Predicted interface changes in a minibinder against the toxin RelE

The target is the bacterial addiction module toxin RelE.

Target sequence: MKSRQLAELFAQLADGESLGMPISRPMPVVEHGVHELRVKDRTGQYRIFYFTKKADAILIFHFFKKKTQETPKQEIETAKNRLKEML

Starting binder sequence: SALEKLFKRIYKYMKKKPSGKSSLIFVIPRGRKKISEETEKELEKIYLKSKKYLPSKEEIEELFSEEELEKLKEAGVEIPYRPKEER

Folding the sequences together gives this model.
């Protein structure tokens, strides 16, 4: 069921559907056009960053497990650096 | 579907790898259309500039068989990896 949830979310993105709160939220602190998928199972909470500013493609470029309630600054900086080098 | 299998393996990969050490990057086509030739050329430039963030071929082979990679390619999913280095 939990892995099916993630697969369904990615399939919805591939179909061109918009995902909204609370499943997906914008992450402008990283860059305009970046969003965060929020996934949890019995082992923890996970985050997946994706970028939607390419016209015909969705770039998935960062994954991490949340250790606290807030997104760690280290993960934000890593995502910013990766996207900066990719663009 | 092939996307469901992909996301199950990515989820397993995320759970094994420490945060910030993962270099798995992938692209999902938007709207179930093939990524345009123009976008492919842009992505190739991005991959070359960011090759240090790309997984090795060995890392991809840990996650997927060749048959699974072919199914992903047929679905329009791109998982770039670092080319082998030659002198």
């Amino acid at each position: 069921m939990k892995s099916r949830q993630l697969a369904e979310l990615f399939a919805q993105l591939a179909d061109g559907e918009s995902l909204g709160m609370p499943i997906s939220r914008p992450m402008p602190v990283v860059e305009h056009g970046v969003h965060e998928l929020r996934v949890k199972d019995r082992t923890g909470q996970y985050r997946i960053f994706y970028f939607t500013k390419k016209a015909d493609a969705i770039l998935i470029f960062h994954f991490f497990k949340k250790k606290t309630q807030e997104t760690p600054k280290q993960e934000i900086e890593t995502a910013k650096n990766r996207l900066k080098e990719m663009l | 579907s092939a996307l469901e299998k992909l996301f199950k393996r990515i989820y397993k990969y995320m759970k094994k790898k420490p945060s910030g050490k993962s270099s798995l990057i992938f692209v999902i086509p938007r709207g179930r259309k093939k990524i345009s030739e123009e976008t492919e050329k842009e992505l190739e430039k991005i991959y070359l500039k960011s090759k240090k963030y790309l997984p090795s071929k060995e890392e991809i082979e840990e996650l997927f068989s060749e048959e699974e990679l072919e199914k992903l390619k047929e679905a329009g999913v791109e998982i770039p990896y670092r080319p082998k280095e030659e002198r």

Every structure and every binding outcome described here was computed, and nothing was measured in the laboratory.

1. The first mutant was I35A, in the loop leading into the binder's second helix. Consequence of I35A: predicted binding was preserved, and the best design so far stayed as it was. Binder Ile35 had rested against target Ala57. Alanine was too short to keep that contact and came only marginally near target Asp56. The lost contact was probably a small one, at the margin of the interface.

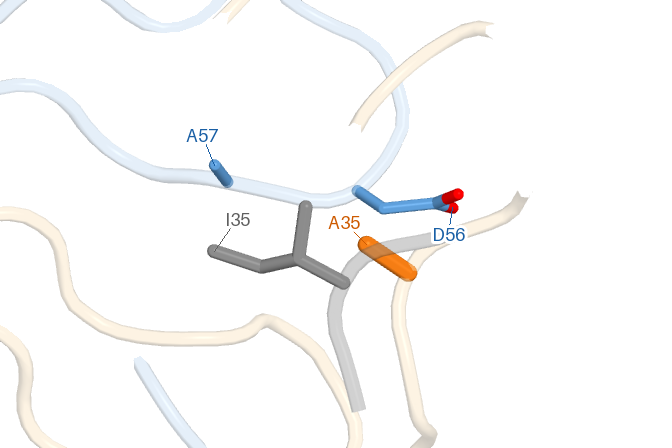
Close-up of I35A with the old side chain gray, the new one orange and target residues Asp56 and Ala57 blue. Throughout, dashed lines are the polar contacts of just the one model drawn; the description keeps to bonds found in a majority of the models.

2. Next came T39K, at the start of the binder's second helix. The variant was predicted to bind about as strongly as the best design so far, which was kept. Thr39 had hydrogen-bonded to target Asp56. Lys39 lay against target Ala55 instead, joined there by binder Glu42 and Leu43, while the side chain of binder Ser36 lost its own hydrogen bond to Asp56. The new contacts around Ala55 may have offset the lost polar ones.

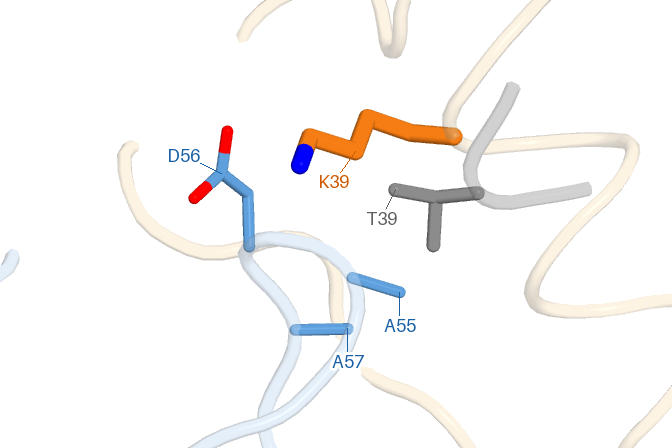
Close-up of T39K beside target residues Ala55, Asp56 and Ala57.

3. S36N changed the loop residue just before that helix. Computed against the best design so far, it came out flat for binding, so nothing was carried forward. Ser36 had held target Asp56 through both its backbone and its side chain. Asn36 kept only a marginal contact there, and binder Thr39 lost its hydrogen bond to the same aspartate. Elsewhere, binder Leu24 reached target Phe63 and binder Arg30 touched target Ala57. Those nonpolar gains may have made up for the lost hydrogen bonds.

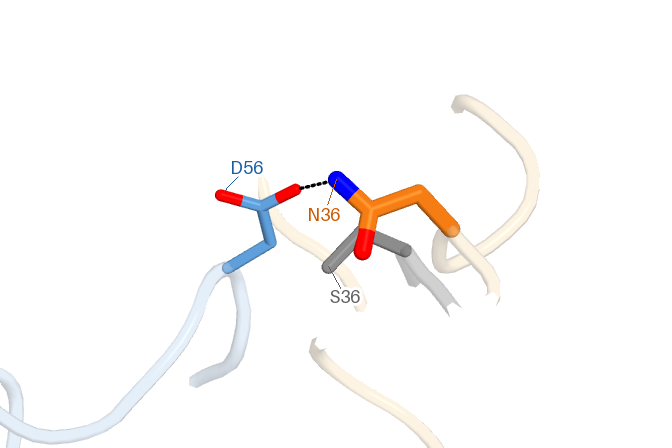
Close-up of S36N beside target residue Asp56.

4. F7D put a charged residue on the binder's first helix. Seemingly, the variant's predicted affinity was about the same as that of the best design so far, which stayed in place. Phe7 had touched target Ala7 and Phe10, whereas Asp7 made no steady contact with the target. The whole binder also shifted. Binder Glu4, Tyr11 and Met14 each lost a contact, while Leu24, Ile28 and Arg30 gained one. The shift may have compensated for the lost ring, but the contacts don't settle the point.

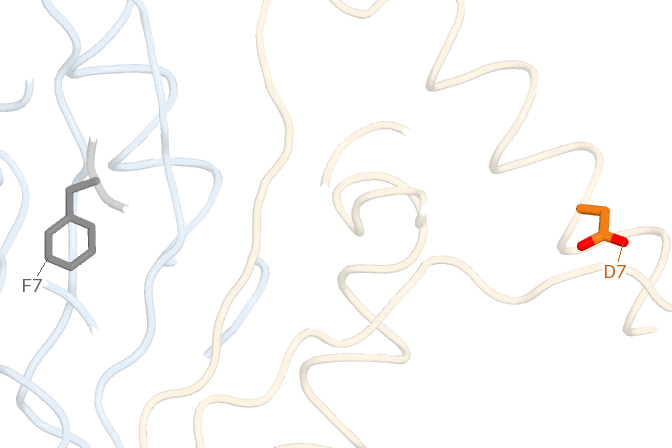
Close-up of F7D with the old binder laid onto the new pose, where no target residue is close enough to be drawn.

5. T39V returned to the start of the second helix. The modelled interaction between the target and this variant was essentially unaffected, and the best design so far was retained. Valine can't form the side-chain hydrogen bond that Thr39 made to target Asp56, and it rested on target Ala55. Binder Ser36 lost its side-chain bond to Asp56 and binder Arg32 its backbone pairing with target Ala14, while binder Leu24 gained target Phe63. As with lysine at this position, contact with Ala55 may have stood in for the bond to Asp56.

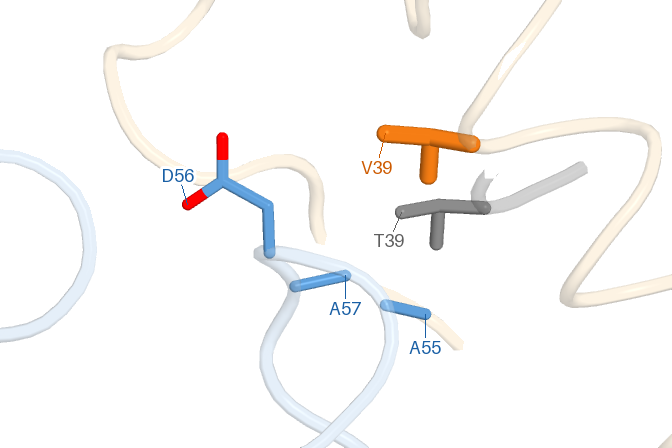
Close-up of T39V beside target residues Ala55, Asp56 and Ala57.

6. K15I replaced a charged residue near the end of the first helix. Consequence of K15I: predicted binding was about the same, and the change was not adopted. Lys15 had formed a salt bridge with target Asp41 and lain against target Thr43 and Tyr46. Ile15 kept only the contact with Tyr46, while binder Lys17 newly touched target Phe63. A nonpolar side chain suits the tyrosine ring, which may be why losing the salt bridge cost so little.

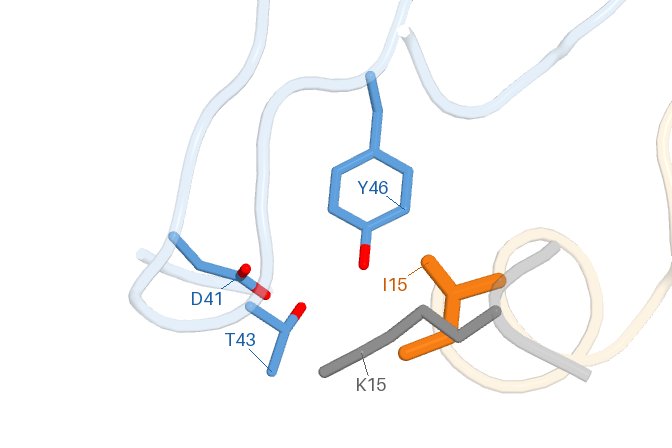
Close-up of K15I beside target residues Asp41, Thr43 and Tyr46.

7. R30K swapped one positively charged residue for another in the loop after the binder's first strand. The variant was predicted to bind far more strongly than the best design so far and replaced it. Arg30 had bonded through its side chain to the backbone of target Thr52. Lys30 did so to the backbones of both Thr52 and Ala55, kept the backbone pairing with target Asp56, and also lay against target Ala57 and Ile58. Lysine's slimmer end group may fit this stretch better. The binder shifted as well, with Phe7 leaving target Ala7 and Phe10 and Leu3 and Leu6 reaching target Leu6, so the gain can't be assigned to the lysine's own contacts alone.

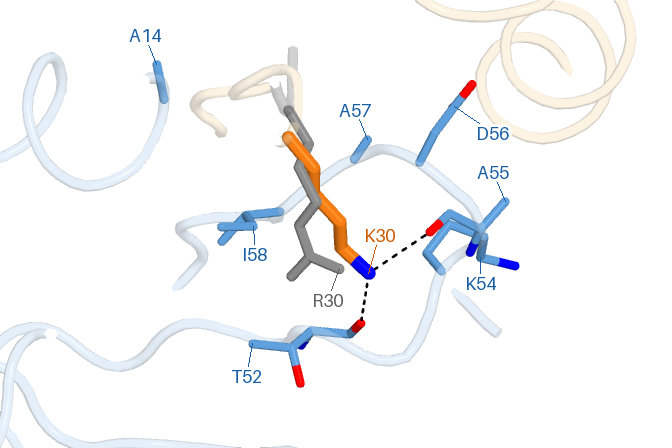
Close-up of R30K beside target residues Ala14, Thr52, Lys54, Ala55, Asp56, Ala57 and Ile58.

8. I46Y, built on the design carrying Lys30, enlarged a residue in the second helix. Computed against the best design so far, it was strongly negative for binding and was dropped. Ile46 had touched target Met86. Tyr46 of the binder touched both Met86 and target Glu85, yet binder Leu3 and Leu6, at the far end of the interface, lost target Leu6. The likeliest reason is that the bulky ring fits poorly here, though the local contacts alone don't show it.

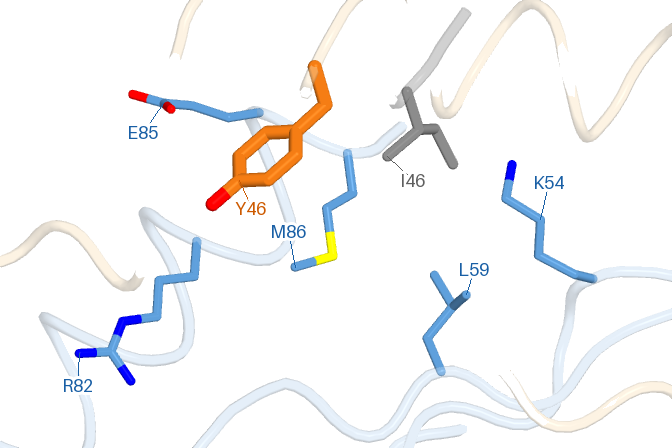
Close-up of I46Y beside target residues Lys54, Leu59, Arg82, Glu85 and Met86.

9. I28F enlarged a residue in the binder's first strand. Seemingly, the variant's predicted affinity was far lower than that of the best design so far, which was kept. Ile28 had sat among target Phe10, Leu13, Ala14 and Ile60. Phe28 lost Phe10 and touched Ile58 instead, although the backbone pairing with Ile58 survived. The binder shifted, and its Leu3 and Leu6 left target Leu6. A flat ring is probably too large for the space that isoleucine filled.

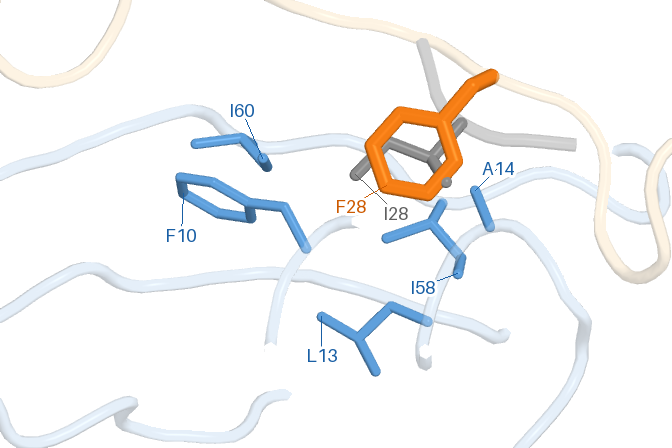
Close-up of I28F beside target residues Phe10, Leu13, Ala14, Ile58 and Ile60.

10. I46T placed a smaller, more polar residue in the second helix. The modelled interaction with the target was about as good as before, and the best design so far stood. Thr46 kept the contact with target Met86 that Ile46 had made and added one with target Glu85. Like isoleucine, threonine is compact, which probably matters more here than being strongly nonpolar.

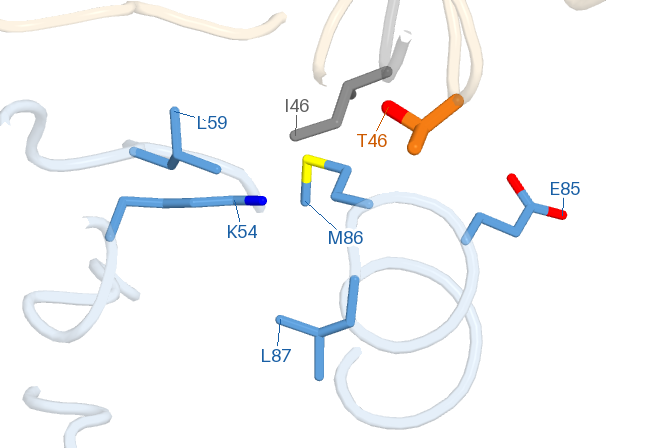
Close-up of I46T beside target residues Lys54, Leu59, Glu85, Met86 and Leu87.

11. F26L changed a residue in the first strand. Consequence of F26L: predicted binding was strengthened, plainly though not dramatically, and this mutant became the best design so far, now carrying Lys30 and Leu26. Leu26 touched the same target residues as Phe26 had, namely Phe10, Ile60 and Phe63, and kept the backbone pairing with Ile60. At the other end of the interface, binder Ser1 hydrogen-bonded to target Asp41, and binder Leu3 reached Asp41 and target Tyr46. The smaller side chain may let the binder settle more closely.

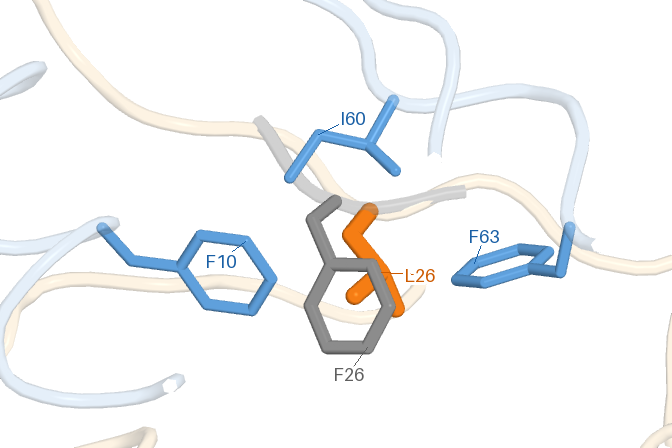
Close-up of F26L beside target residues Phe10, Ile60 and Phe63.

12. L3F put an aromatic residue at the start of the first helix. The variant was predicted to bind less strongly than the best design so far, which was kept. Leu3 had touched target Leu6, Val39, Asp41 and Tyr46. Phe3 kept all of these except Asp41, while binder Arg32 gained a contact with target Asp15. The larger ring probably fits less neatly in a space that leucine already filled.

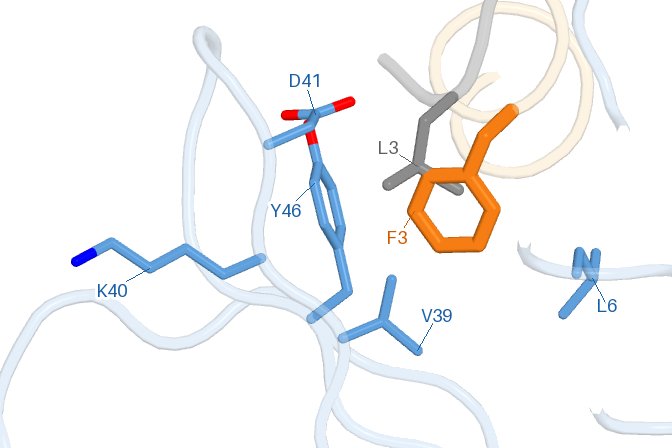
Close-up of L3F beside target residues Leu6, Val39, Lys40, Asp41 and Tyr46.

13. Y53E introduced a negative charge in the second helix. Computed against the best design so far, it was negative for binding and was not adopted. Tyr53 had made no steady contact with the target in this design. Glu53 came close to target Glu85, and repulsion between the two like charges is the probable cause.

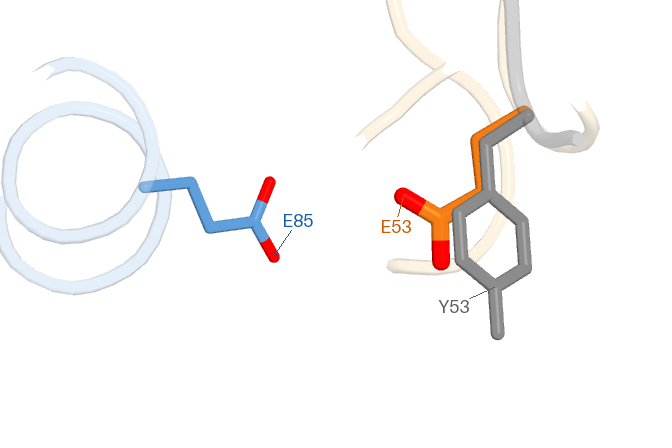
Close-up of Y53E beside target residue Glu85.

14. F7Q returned to position 7 in the first helix. Seemingly, its predicted affinity was far lower than that of the best design so far, which remained. Phe7 now sat among target Tyr46, Ile48, Phe63 and Phe64. Gln7 only grazed Val39 and Asp41, and binder Ser1 and Leu3 lost contacts with the target too. A polar side chain can't replace a ring in such a nonpolar, aromatic setting. In the earlier pose, where Phe7 touched only Ala7 and Phe10, aspartate had cost little.

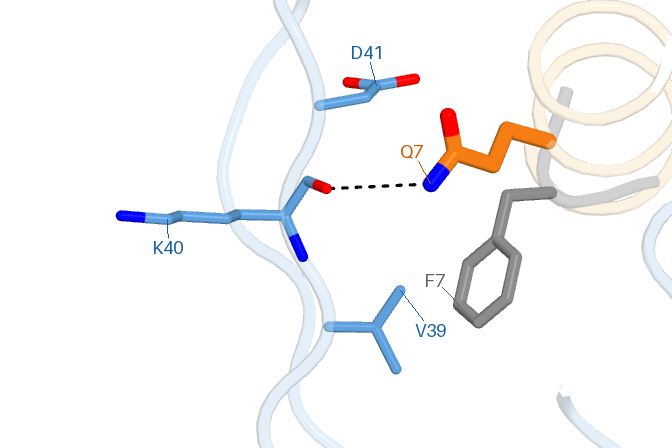
Close-up of F7Q with the old binder laid onto the new pose, beside target residues Val39, Lys40 and Asp41.

15. S50A removed a hydroxyl group from the second helix. The predicted interaction with the target suffered badly, and the best design so far was unchanged. Ser50 had hydrogen-bonded to target Glu85, whereas Ala50 could only rest against target Met86. Binder Tyr53 moved onto Glu85, but Leu3 lost target Asp41 and Tyr46, and Phe7 lost target Phe64. The missing hydrogen bond is a plausible part of the cost, though the distant losses leave its share unclear.

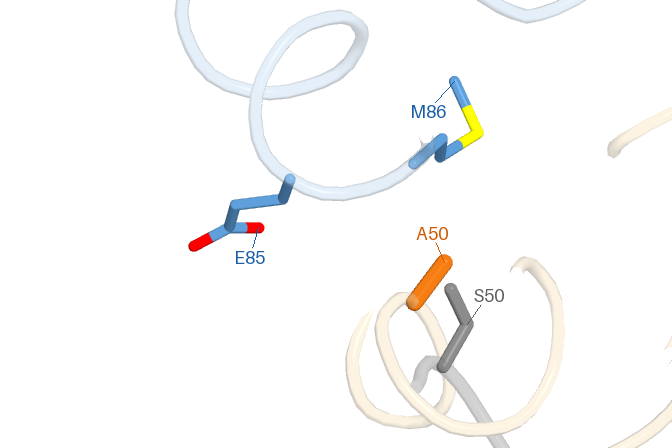
Close-up of S50A beside target residues Glu85 and Met86.

16. I46F tested another aromatic residue in the second helix. Consequence of I46F: predicted binding was weakened, and the change was dropped. Phe46 kept target Met86 and added Glu85, the same pair that threonine and tyrosine had touched. Since threonine was tolerated and both rings were not, bulk is the likelier problem.

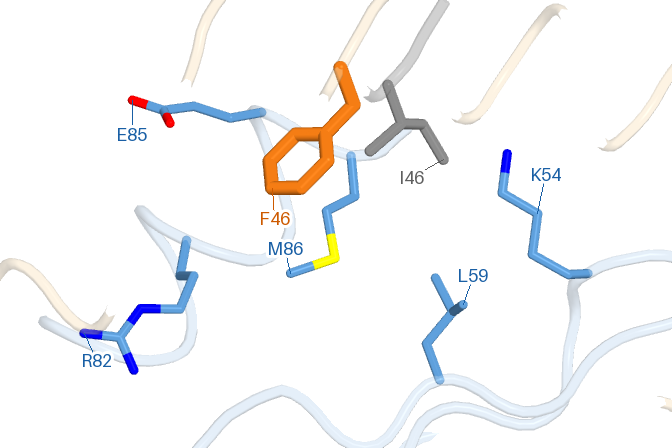
Close-up of I46F beside target residues Lys54, Leu59, Arg82, Glu85 and Met86.

17. E4K reversed a charge on the first helix. The variant was predicted to bind far less strongly than the best design so far, which was retained. Glu4 had rested against target Thr43. Lys4 moved to target Ala7 and Glu8 as the binder shifted, and Phe7 went back to target Ala7 and Phe10. Ser1 lost its bond to target Asp41, and Leu3 lost Val39 and Asp41. Lysine beside Glu8 should be favorable by charge, so the wider shift is the likelier cause.

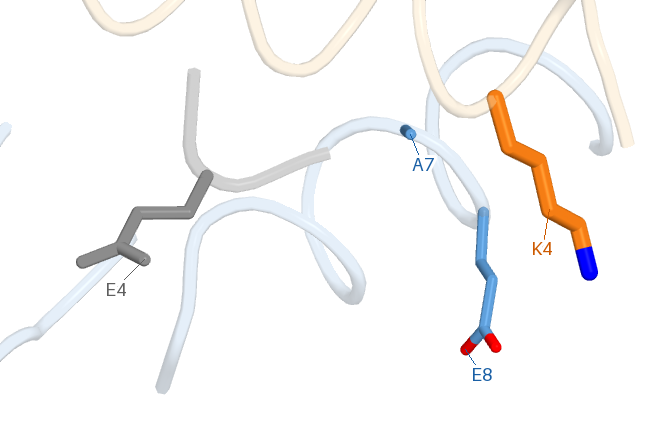
Close-up of E4K with the old binder laid onto the new pose, beside target residues Ala7 and Glu8.

18. E4L put a nonpolar residue at the same position. Computed against the best design so far, it was strongly negative for binding, and nothing was carried forward. Leu4 also moved from target Thr43 to Ala7 and Glu8, Phe7 turned to target Ala7, Phe10 and Ala11, and the same Ser1 and Leu3 contacts disappeared. Lysine and leucine share little chemistry, so the loss probably follows from giving up glutamate and the pose that went with it.

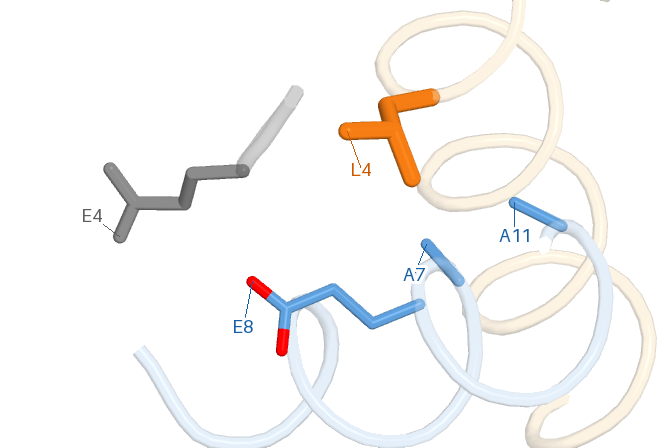
Close-up of E4L with the old binder laid onto the new pose, beside target residues Ala7, Glu8 and Ala11.

The best design overall was the starting binder with R30K/F26L, predicted to bind far more strongly than the start.

Final binder sequence: SALEKLFKRIYKYMKKKPSGKSSLILVIPKGRKKISEETEKELEKIYLKSKKYLPSKEEIEELFSEEELEKLKEAGVEIPYRPKEER

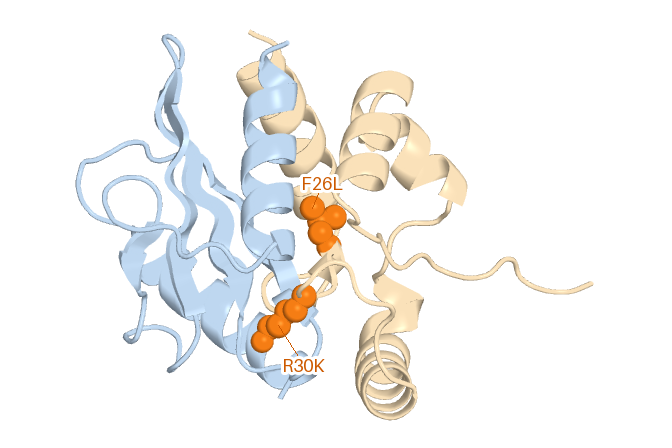
The whole final complex, with the target pale blue, the binder pale orange and the side chains that differ from the start shown as orange spheres.

For this target, the predictions favor a binder that lays a strand along the target's edge and braces it with helices on both sides. In the strand, backbone pairing with target Ile58 and Ile60 sets the register, and compact nonpolar side chains do best: leucine at 26 and isoleucine at 28, with phenylalanine disfavored at both. In the loop that follows, lysine at 30 is favored over arginine near Thr52 to Ile58, although the binder shifted when that change was made.

On the first helix, the predictions favor leucine at 3, glutamate at 4 and phenylalanine at 7, the last set among Tyr46, Ile48, Phe63 and Phe64. A polar residue at 7 is costly in this pose, though it was tolerated in the starting one. On the second helix, position 46 needs a compact residue, isoleucine or threonine, against Met86, and serine is favored at 50, beside Glu85. Aromatic rings at 46 and a negative charge at 53, close to Glu85, are best avoided.

Positions 15, 35, 36 and 39 tolerated the changes tried, but only in the starting design, so their freedom in the final one is untested.